# Substitutions in a minibinder against an SGNH esterase

The target is an SGNH hydrolase-type esterase domain-containing protein from Lachnospiraceae.

Target sequence: MLGPDRPLFVVTVRVPYVSWEEPNNKEIHAFTERSENTYLIDWYGRSEGHGEYFAGDGIHLTYEGSQAYVNGIKEVILEVYRDRYGGR

Starting binder: MSFNDMLKRFLESSSDDSKDNPFGLSEEQRESLLNMFELVEEAVKEALEELEKNGGSDPIQVVQPGLLPPDGPYSNKADYQKNVAAFLRKVREQ

Predicted complex (target, then binder):
């Protein structure tokens, strides 16, 4: 089996109503730090202090939050792959 | 079937309103988590479209295993769904 040739992107979570948020994010950070060709998309960190991303029900993302989630993921993917394809 | 599809289907299979609610999630909470998978799919599609303008792309692997509990009563359908670490190792090995 060859090594990891394909980039893997792992997204952290901000879901304050579940008990597994913190332990799962901790493992994601540890895994991405020790794994080749693996990239962290830190939604938990990026969304901190952005109350506008979260609806008043404490459950759903707002439109702004949804756009930030999508754009944050897209941005990291494109950065990694553009370096591979020489983007311009 | 992608790893994200497996996790999404696993969460969907636990959404019955019967006695089988192993995550202890409300319907609205489950719906919100499922929407996060849709948002990842949207981001991947947008990135893929842009990469194709630049002459090529590989399949893109984005996973968000932190949305599901590391272990639970839903029984493990495969080793890589047992916890986040086991899941990520299986993804890397493929």
């Amino acid at each position: 089996m060859l090594g990891p040739d394909r980039p893997l992107f792992v997204v952290t979570v901000r879901v304050p109503y579940v008990s597994w948020e913190e332990p799962n994010n901790k493992e994601i950070h540890a895994f991405t730090e020790r794994s080749e060709n693996t990239y962290l998309i830190d939604w938990y960190g990026r969304s901190e202090g952005h109350g506008e991303y979260f609806a008043g029900d404490g459950i759903h993302l707002t439109y702004e939050g949804s756009q930030a989630y999508v754009n944050g993921i897209k941005e990291v993917i494109l950065e990694v792959y553009r370096d591979r394809y020489g983007g311009r | 079937m992608s790893f994200n599809d497996m996790l999404k289907r696993f969460l969907e299979s636990s959404s019955d309103d019967s006695k089988d609610n192993p995550f202890g999630l409300s319907e609205e909470q489950r719906e919100s988590l499922l929407n996060m998978f849709e948002l990842v799919e949207e981001a991947v599609k947008e990135a893929l479209e842009e990469l194709e303008k630049n002459g090529g792309s590989d399949p893109i692997q984005v996973v968000q295993p932190g949305l599901l509990p590391p272990d639970g009563p839903y029984s493990n359908k495969a080793d890589y769904q047992k916890n986040v670490a086991a899941f990520l190792r299986k993804v890397r090995e493929q």

Every structure and change in binding described here is a computational prediction, not a measurement.

## 1. Pro59Glu

How does the binder substitution Pro59Glu fare against the incumbent, our best design so far?

Result: It probably matches the incumbent, so the starting design stays. The loop proline rests against target Arg6, while glutamate only grazes Arg6, Pro7 and Tyr81. Opposite charges could pair here, but no salt bridge forms.

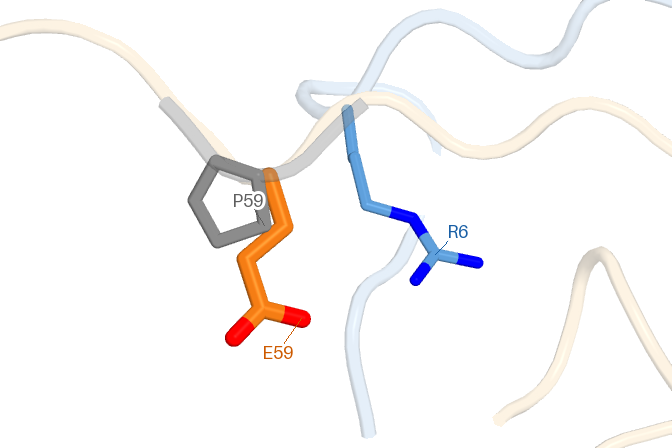
Pro59Glu beside target Arg6, with the old side chain gray, the new one orange and the target blue. In every panel, a dashed line is a polar contact in that particular model; the text goes by what most predictions agree on, which may be fewer bonds.

## 2. Leu25Phe, Leu39Ile, Pro59Arg

Are Leu25Phe, Leu39Ile and Pro59Arg expected to increase affinity?

Result: No; a decrease is expected, and the incumbent stays. Phe25 reaches target Trp20, but in the binder's second helix Ile39 loses leucine's contact with target Val70. Arg59 also brings positive charge near target Arg6. Poorer packing and repulsion could both contribute.

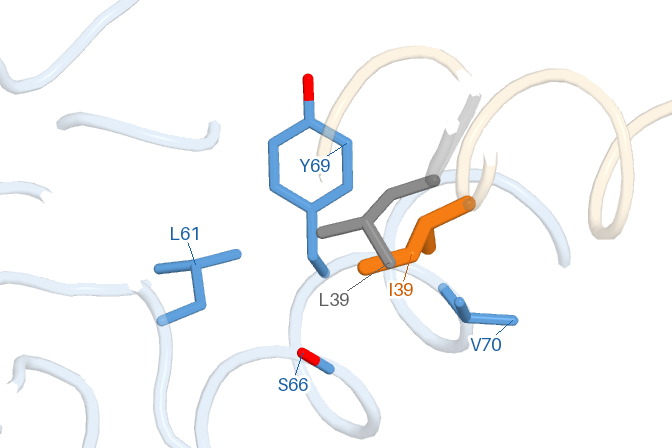
Leu39Ile among target Leu61, Ser66, Tyr69 and Val70.

## 3. Leu25Phe, Leu39Ile, Arg89Met

In the model, do Leu25Phe, Leu39Ile and Arg89Met tighten or loosen the complex?

Result: They loosen the modelled complex and are dropped. Phe25 now meets target Val15, and Met89 meets target Phe31. Ile39 again misses target Val70, and, as in mutant 2, binder Ser32 loses its hydrogen bond to the target's Ile59 backbone. Suspicion falls on the shared substitutions, though neither is tested alone.

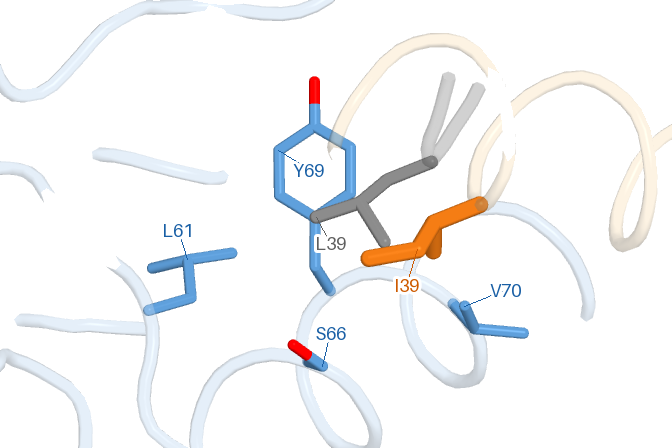
Leu39Ile facing target Ser66, Tyr69 and Val70.

## 4. Gly66Tyr

Can you tell me whether Gly66Tyr should bind more tightly or more loosely than the incumbent?

Result: Neither; predicted binding is similar, and glycine stays. Its backbone hydrogen-bonds to target Asn24, whereas tyrosine merely brushes Val13 and Asn24. Neighbouring loop residues also lose hydrogen bonds, perhaps offset by new packing such as binder Phe23 against target Trp20.

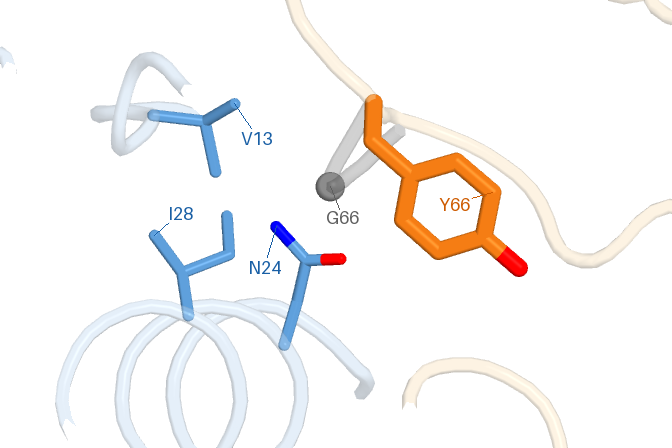
Gly66Tyr near target Val13, Asn24 and Ile28.

## 5. Gln29Leu, Val63Gly, Ala85Lys

Which should bind more strongly, the incumbent or the mutant with Gln29Leu, Val63Gly and Ala85Lys?

Result: The incumbent is predicted to be stronger. In the binder's strand, Gly63 keeps the backbone pairing with target Phe9 and Val11 but has no side chain to cover Leu8 and Val10. Lys85 approaches the like charge of target Arg34, and Leu29 trades target Tyr17 for Val15. Any of these may contribute.

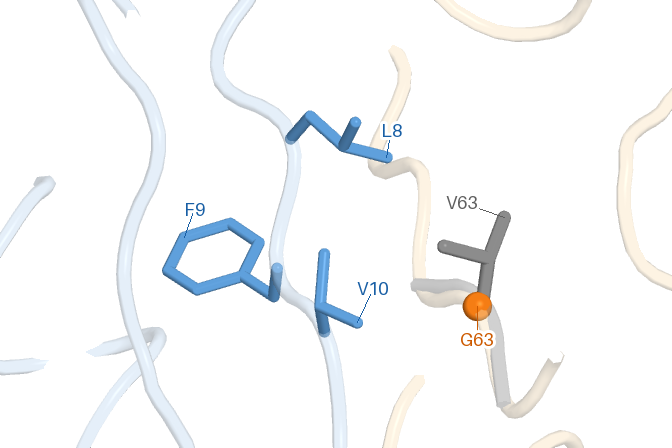
Val63Gly alongside target Leu8, Phe9 and Val10.

## 6. Gln29Thr, Glu46Phe, Pro70Leu

How do Gln29Thr, Glu46Phe and Pro70Leu affect the binder?

Result: The mutant probably matches the incumbent and is not kept. The shorter Thr29 only skims target Ile59, Phe46 swaps a salt bridge with target Lys74 for packing against Val70, and Leu70 leaves target Trp20. A new hydrogen bond from binder Glu31 to target His60 may help compensate.

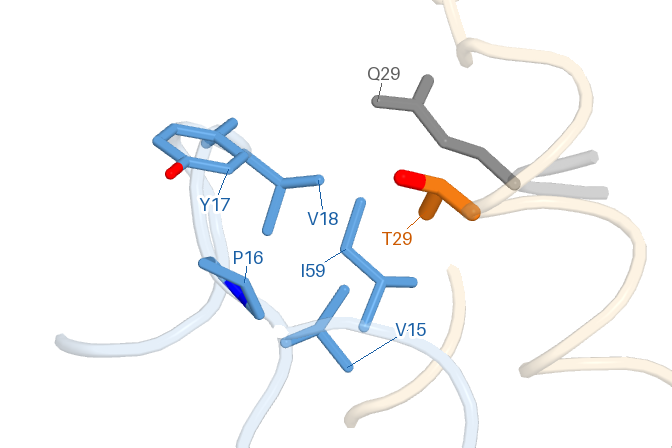
Gln29Thr near target Val15, Pro16, Tyr17, Val18 and Ile59.

## 7. Gln61Met

Is Gln61Met expected to raise affinity?

Result: No; little change is expected, and glutamine stays. Methionine gives up target Arg6 but keeps Leu8 and the backbone hydrogen bond to Phe9. This strand position may depend more on its backbone than on its side chain.

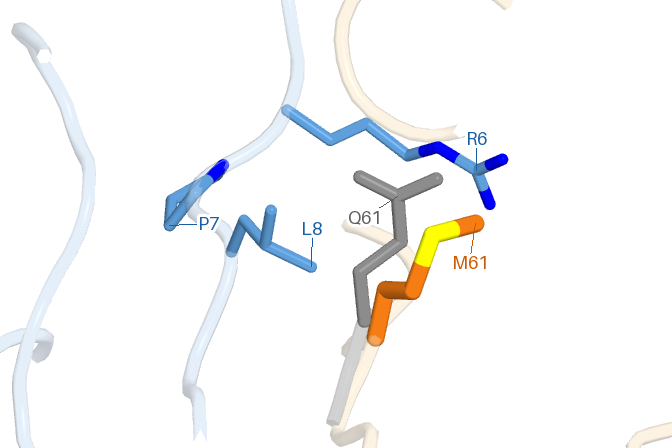
Gln61Met beside target Arg6, Pro7 and Leu8.

## 8. Glu28Asp, Glu46Pro, Arg89Ser

Do Glu28Asp, Glu46Pro and Arg89Ser tighten or loosen the modelled complex?

Result: Neither; it is essentially unchanged in the model, and the incumbent stays. Asp28 settles against target Ile59 and His60, Pro46 touches target Lys74 without the salt bridge, and position 89 remains peripheral. As in mutant 6, that bridge looks replaceable.

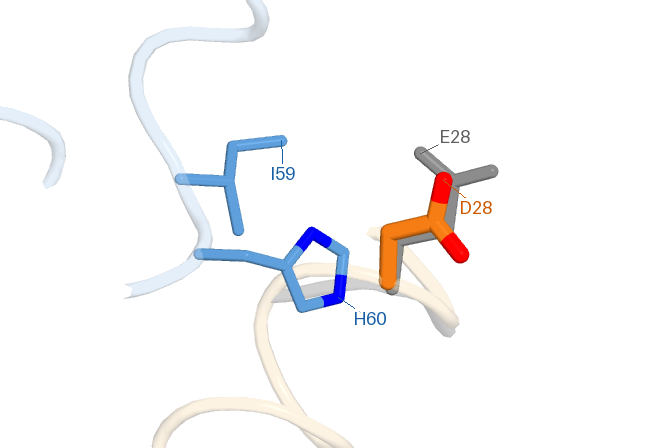
Glu28Asp next to target Ile59 and His60.

## 9. Ser32Phe, Pro70Asn, Ala85His

Would you expect tighter or looser binding with Ser32Phe, Pro70Asn and Ala85His?

Result: Neither; computed binding is about equal, so none is kept. Phe32 lacks serine's hydroxyl for bonding to target Ile59 but adds packing against Val15 and His60. Asn70 lets go of target Trp20, while His85 hydrogen-bonds to target Glu27 and Arg34. Gains and losses plausibly cancel.

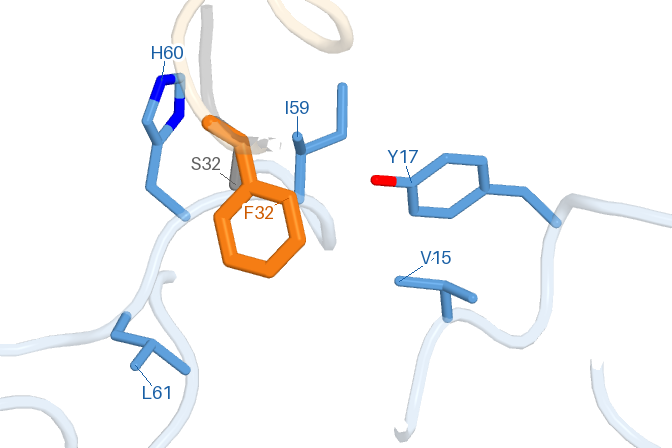
Ser32Phe among target Val15, Tyr17, Ile59, His60 and Leu61.

## 10. Ser57Tyr

Which ranks higher for predicted binding, Ser57Tyr or the incumbent?

Result: Neither; they look equivalent, and serine stays. Neither side chain makes lasting contact with the target from this loop, so the added ring apparently has nothing to grip.

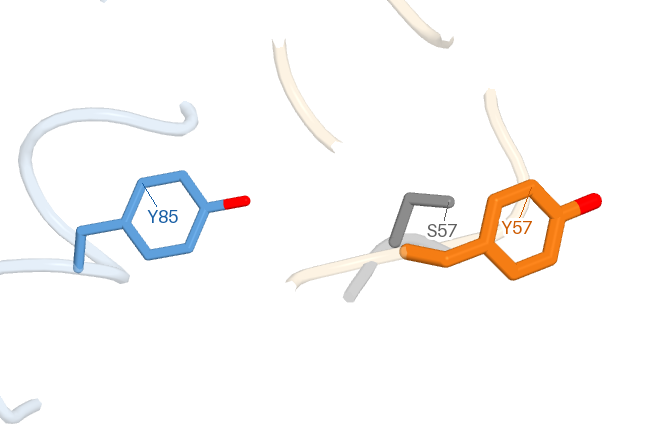
Ser57Tyr with target Tyr85.

## 11. Leu33Met

How does Leu33Met compare with the incumbent?

Result: It probably outperforms the incumbent, and it takes its place. Leucine, in the second helix, presses against target Val15, whereas methionine only grazes Tyr17 and Val18, so its own contacts do not explain the gain. Its flexibility may let neighbours settle: binder Leu25 now meets target Trp20, and binder Ser32 meets target His60.

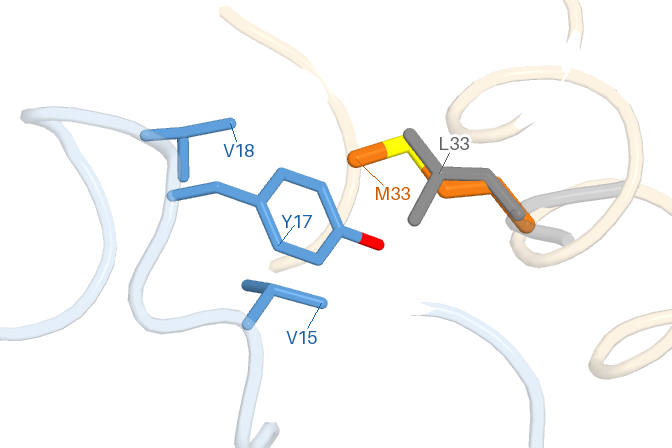
Leu33Met near target Val15, Tyr17 and Val18.

## 12. Ser32Ala, Asp58Ala, Gly66Pro

Should we expect Ser32Ala, Asp58Ala and Gly66Pro to increase affinity?

Result: No; a decrease is expected, and they are dropped. Each removes a hydrogen bond: position 32 to the target's Ile59 backbone, 58 to target Tyr85, and 66 to target Asn24. Alanine has no polar side chain, and proline constrains the loop backbone. The combined loss probably matters, though we cannot apportion it.

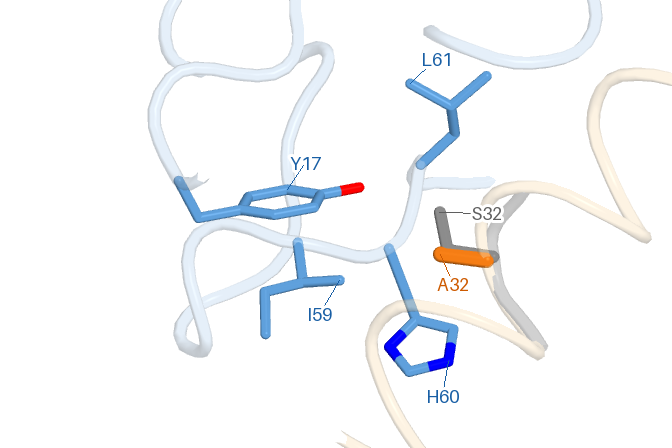
Ser32Ala beside target Tyr17, Ile59, His60 and Leu61.

## 13. Gly56Ile, Leu67Pro, Lys77Asp

In the model, is the complex tighter or looser with Gly56Ile, Leu67Pro and Lys77Asp?

Result: The modelled complex tightens, and this mutant becomes the incumbent. Where glycine makes no lasting contact, Ile56 lays a hydrophobic side chain against target Tyr81 and Tyr85. Pro67 rests on target Trp20, giving up a backbone hydrogen bond to it and contact with Val13. Asp77 still touches target Pro23 but forfeits the salt bridge to Glu22. The new loop packing may outweigh those losses.

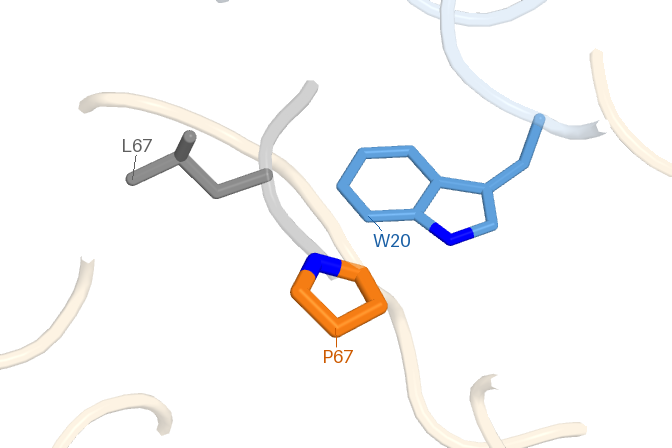
Leu67Pro beside target Trp20, with the old binder superimposed on the new pose.

## 14. Gln29Arg, Glu50Gln, Leu88Lys

Can you say whether Gln29Arg, Glu50Gln and Leu88Lys should make binding tighter or looser?

Result: Far looser, by prediction, so the incumbent stays. Arg29 and Gln50 keep their predecessors' contacts. In the third helix, however, Leu88 nestles against target Val10 and Phe31, and lysine holds neither. A charge facing this hydrophobic patch is the likeliest cause, though it is not tested alone.

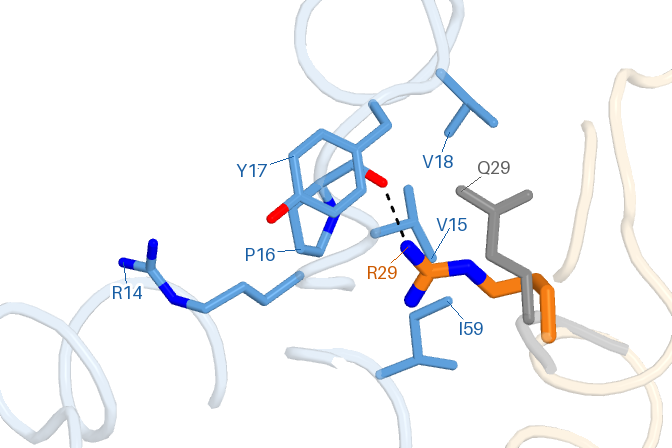
Gln29Arg near target Arg14, Val15, Pro16 and Ile59.

## 15. Met36Gln

Which should bind more strongly, Met36Gln or the incumbent?

Result: Neither; they look equivalent in the model, and the incumbent stays. Glutamine, similar in length but polar, keeps contact with target Tyr69 and loses Leu61. The second helix apparently can spare that contact.

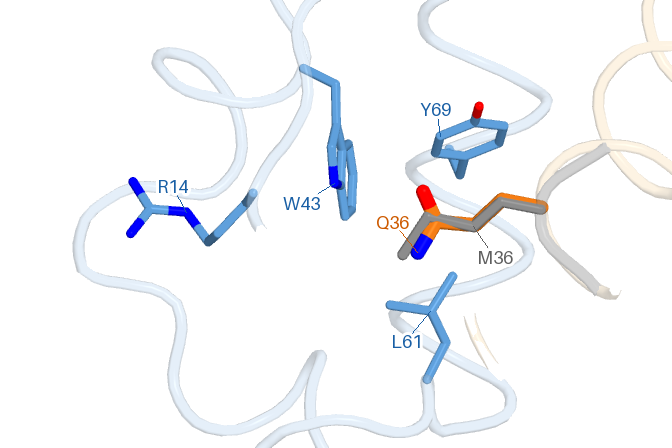
Met36Gln among target Arg14, Trp43, Leu61 and Tyr69.

## 16. Met36Gln, Pro59Glu, Gln81Arg

How does the binder fare with Met36Gln, Pro59Glu and Gln81Arg together?

Result: It probably outperforms the incumbent, and all three are carried forward. Gln36 again keeps only target Tyr69, but Glu59 now forms a salt bridge with target Arg6. In the third helix, Arg81 turns a hydrogen bond with target Glu27 into a salt bridge while still lying against Pro23 and Lys26. Charge pairing plausibly explains the gain. The other two substitutions are neutral alone, which points toward Gln81Arg, but Pro59Glu is tested singly only in the starting design, where its bridge does not form.

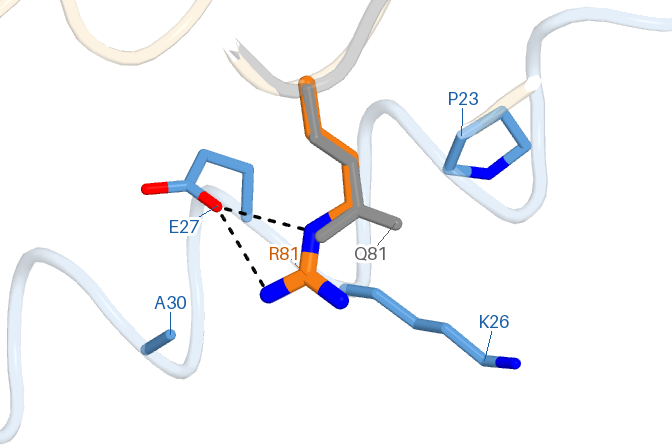
Gln81Arg facing target Pro23, Lys26, Glu27 and Ala30.

## 17. Gln29Leu, Glu31His, Gly66Arg

Are Gln29Leu, Glu31His and Gly66Arg expected to raise affinity?

Result: No; a decrease is expected, and the incumbent stays. Leu29 cannot make glutamine's hydrogen bond to the target's Pro16 backbone, and His31 loses glutamate's bond to target His60. Arg66 reaches target Trp20, but binder Pro65 and Tyr80 lose their hydrogen bonds to target Asn24. The polar losses probably outweigh the added packing.

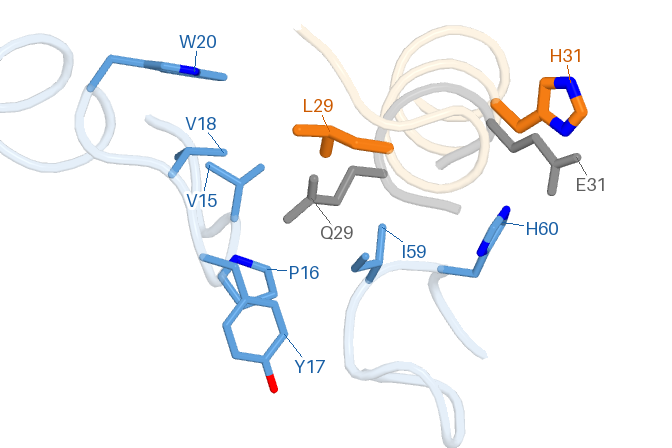
Gln29Leu and Glu31His near target Val15, Pro16, Ile59 and His60.

## What this target wants from a binder

The best design is mutant 16, predicted to bind far better than the start. It carries Leu33Met, Met36Gln, Gly56Ile, Pro59Glu, Leu67Pro, Lys77Asp and Gln81Arg.

Final binder: MSFNDMLKRFLESSSDDSKDNPFGLSEEQRESMLNQFELVEEAVKEALEELEKNGISDEIQVVQPGPLPPDGPYSNDADYRKNVAAFLRKVREQ

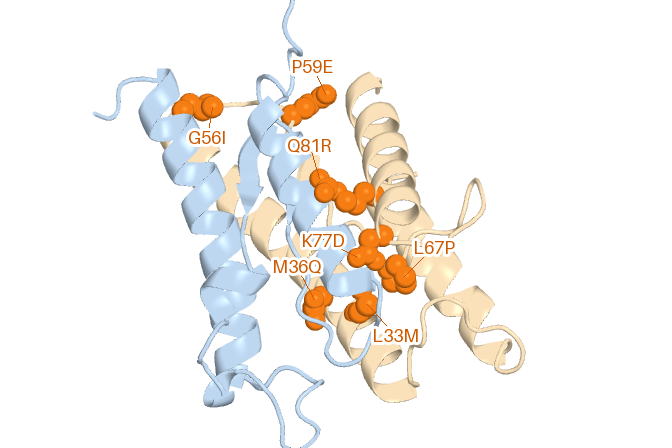
The whole final complex, with the target pale blue, the binder pale orange and the substituted side chains as orange spheres.

The predictions favor a binder strand, residues 61 to 63, whose backbone pairs with target Pro7, Phe9 and Val11, flanked by hydrophobic side chains. Binder Val63 and Leu88 cover target Val10, with the leucine also on Phe31, and binder Leu39 lies against target Tyr69 and Val70. Binder Met33, the only substitution to win alone, ends up against target Val15 and Trp20. Nonpolar loop residues are favored as part of a group: binder Ile56 on target Tyr81 and Tyr85, and binder Pro67 on target Trp20.

Around this core, the predictions favor complementary charges, with an acid at binder position 59 for target Arg6 and a base at 81 for target Glu27. They also favor hydrogen-bonding side chains at binder positions 29, 31 and 32, facing target Pro16, His60 and Ile59 respectively.

The features to avoid are inferred from combined substitutions: above all a charge at binder position 88, then glycine at 63, Phe25 together with Ile39, added positive charge near target Arg6 or Arg34, and the removal of hydrogen bonds without enough new contact in return.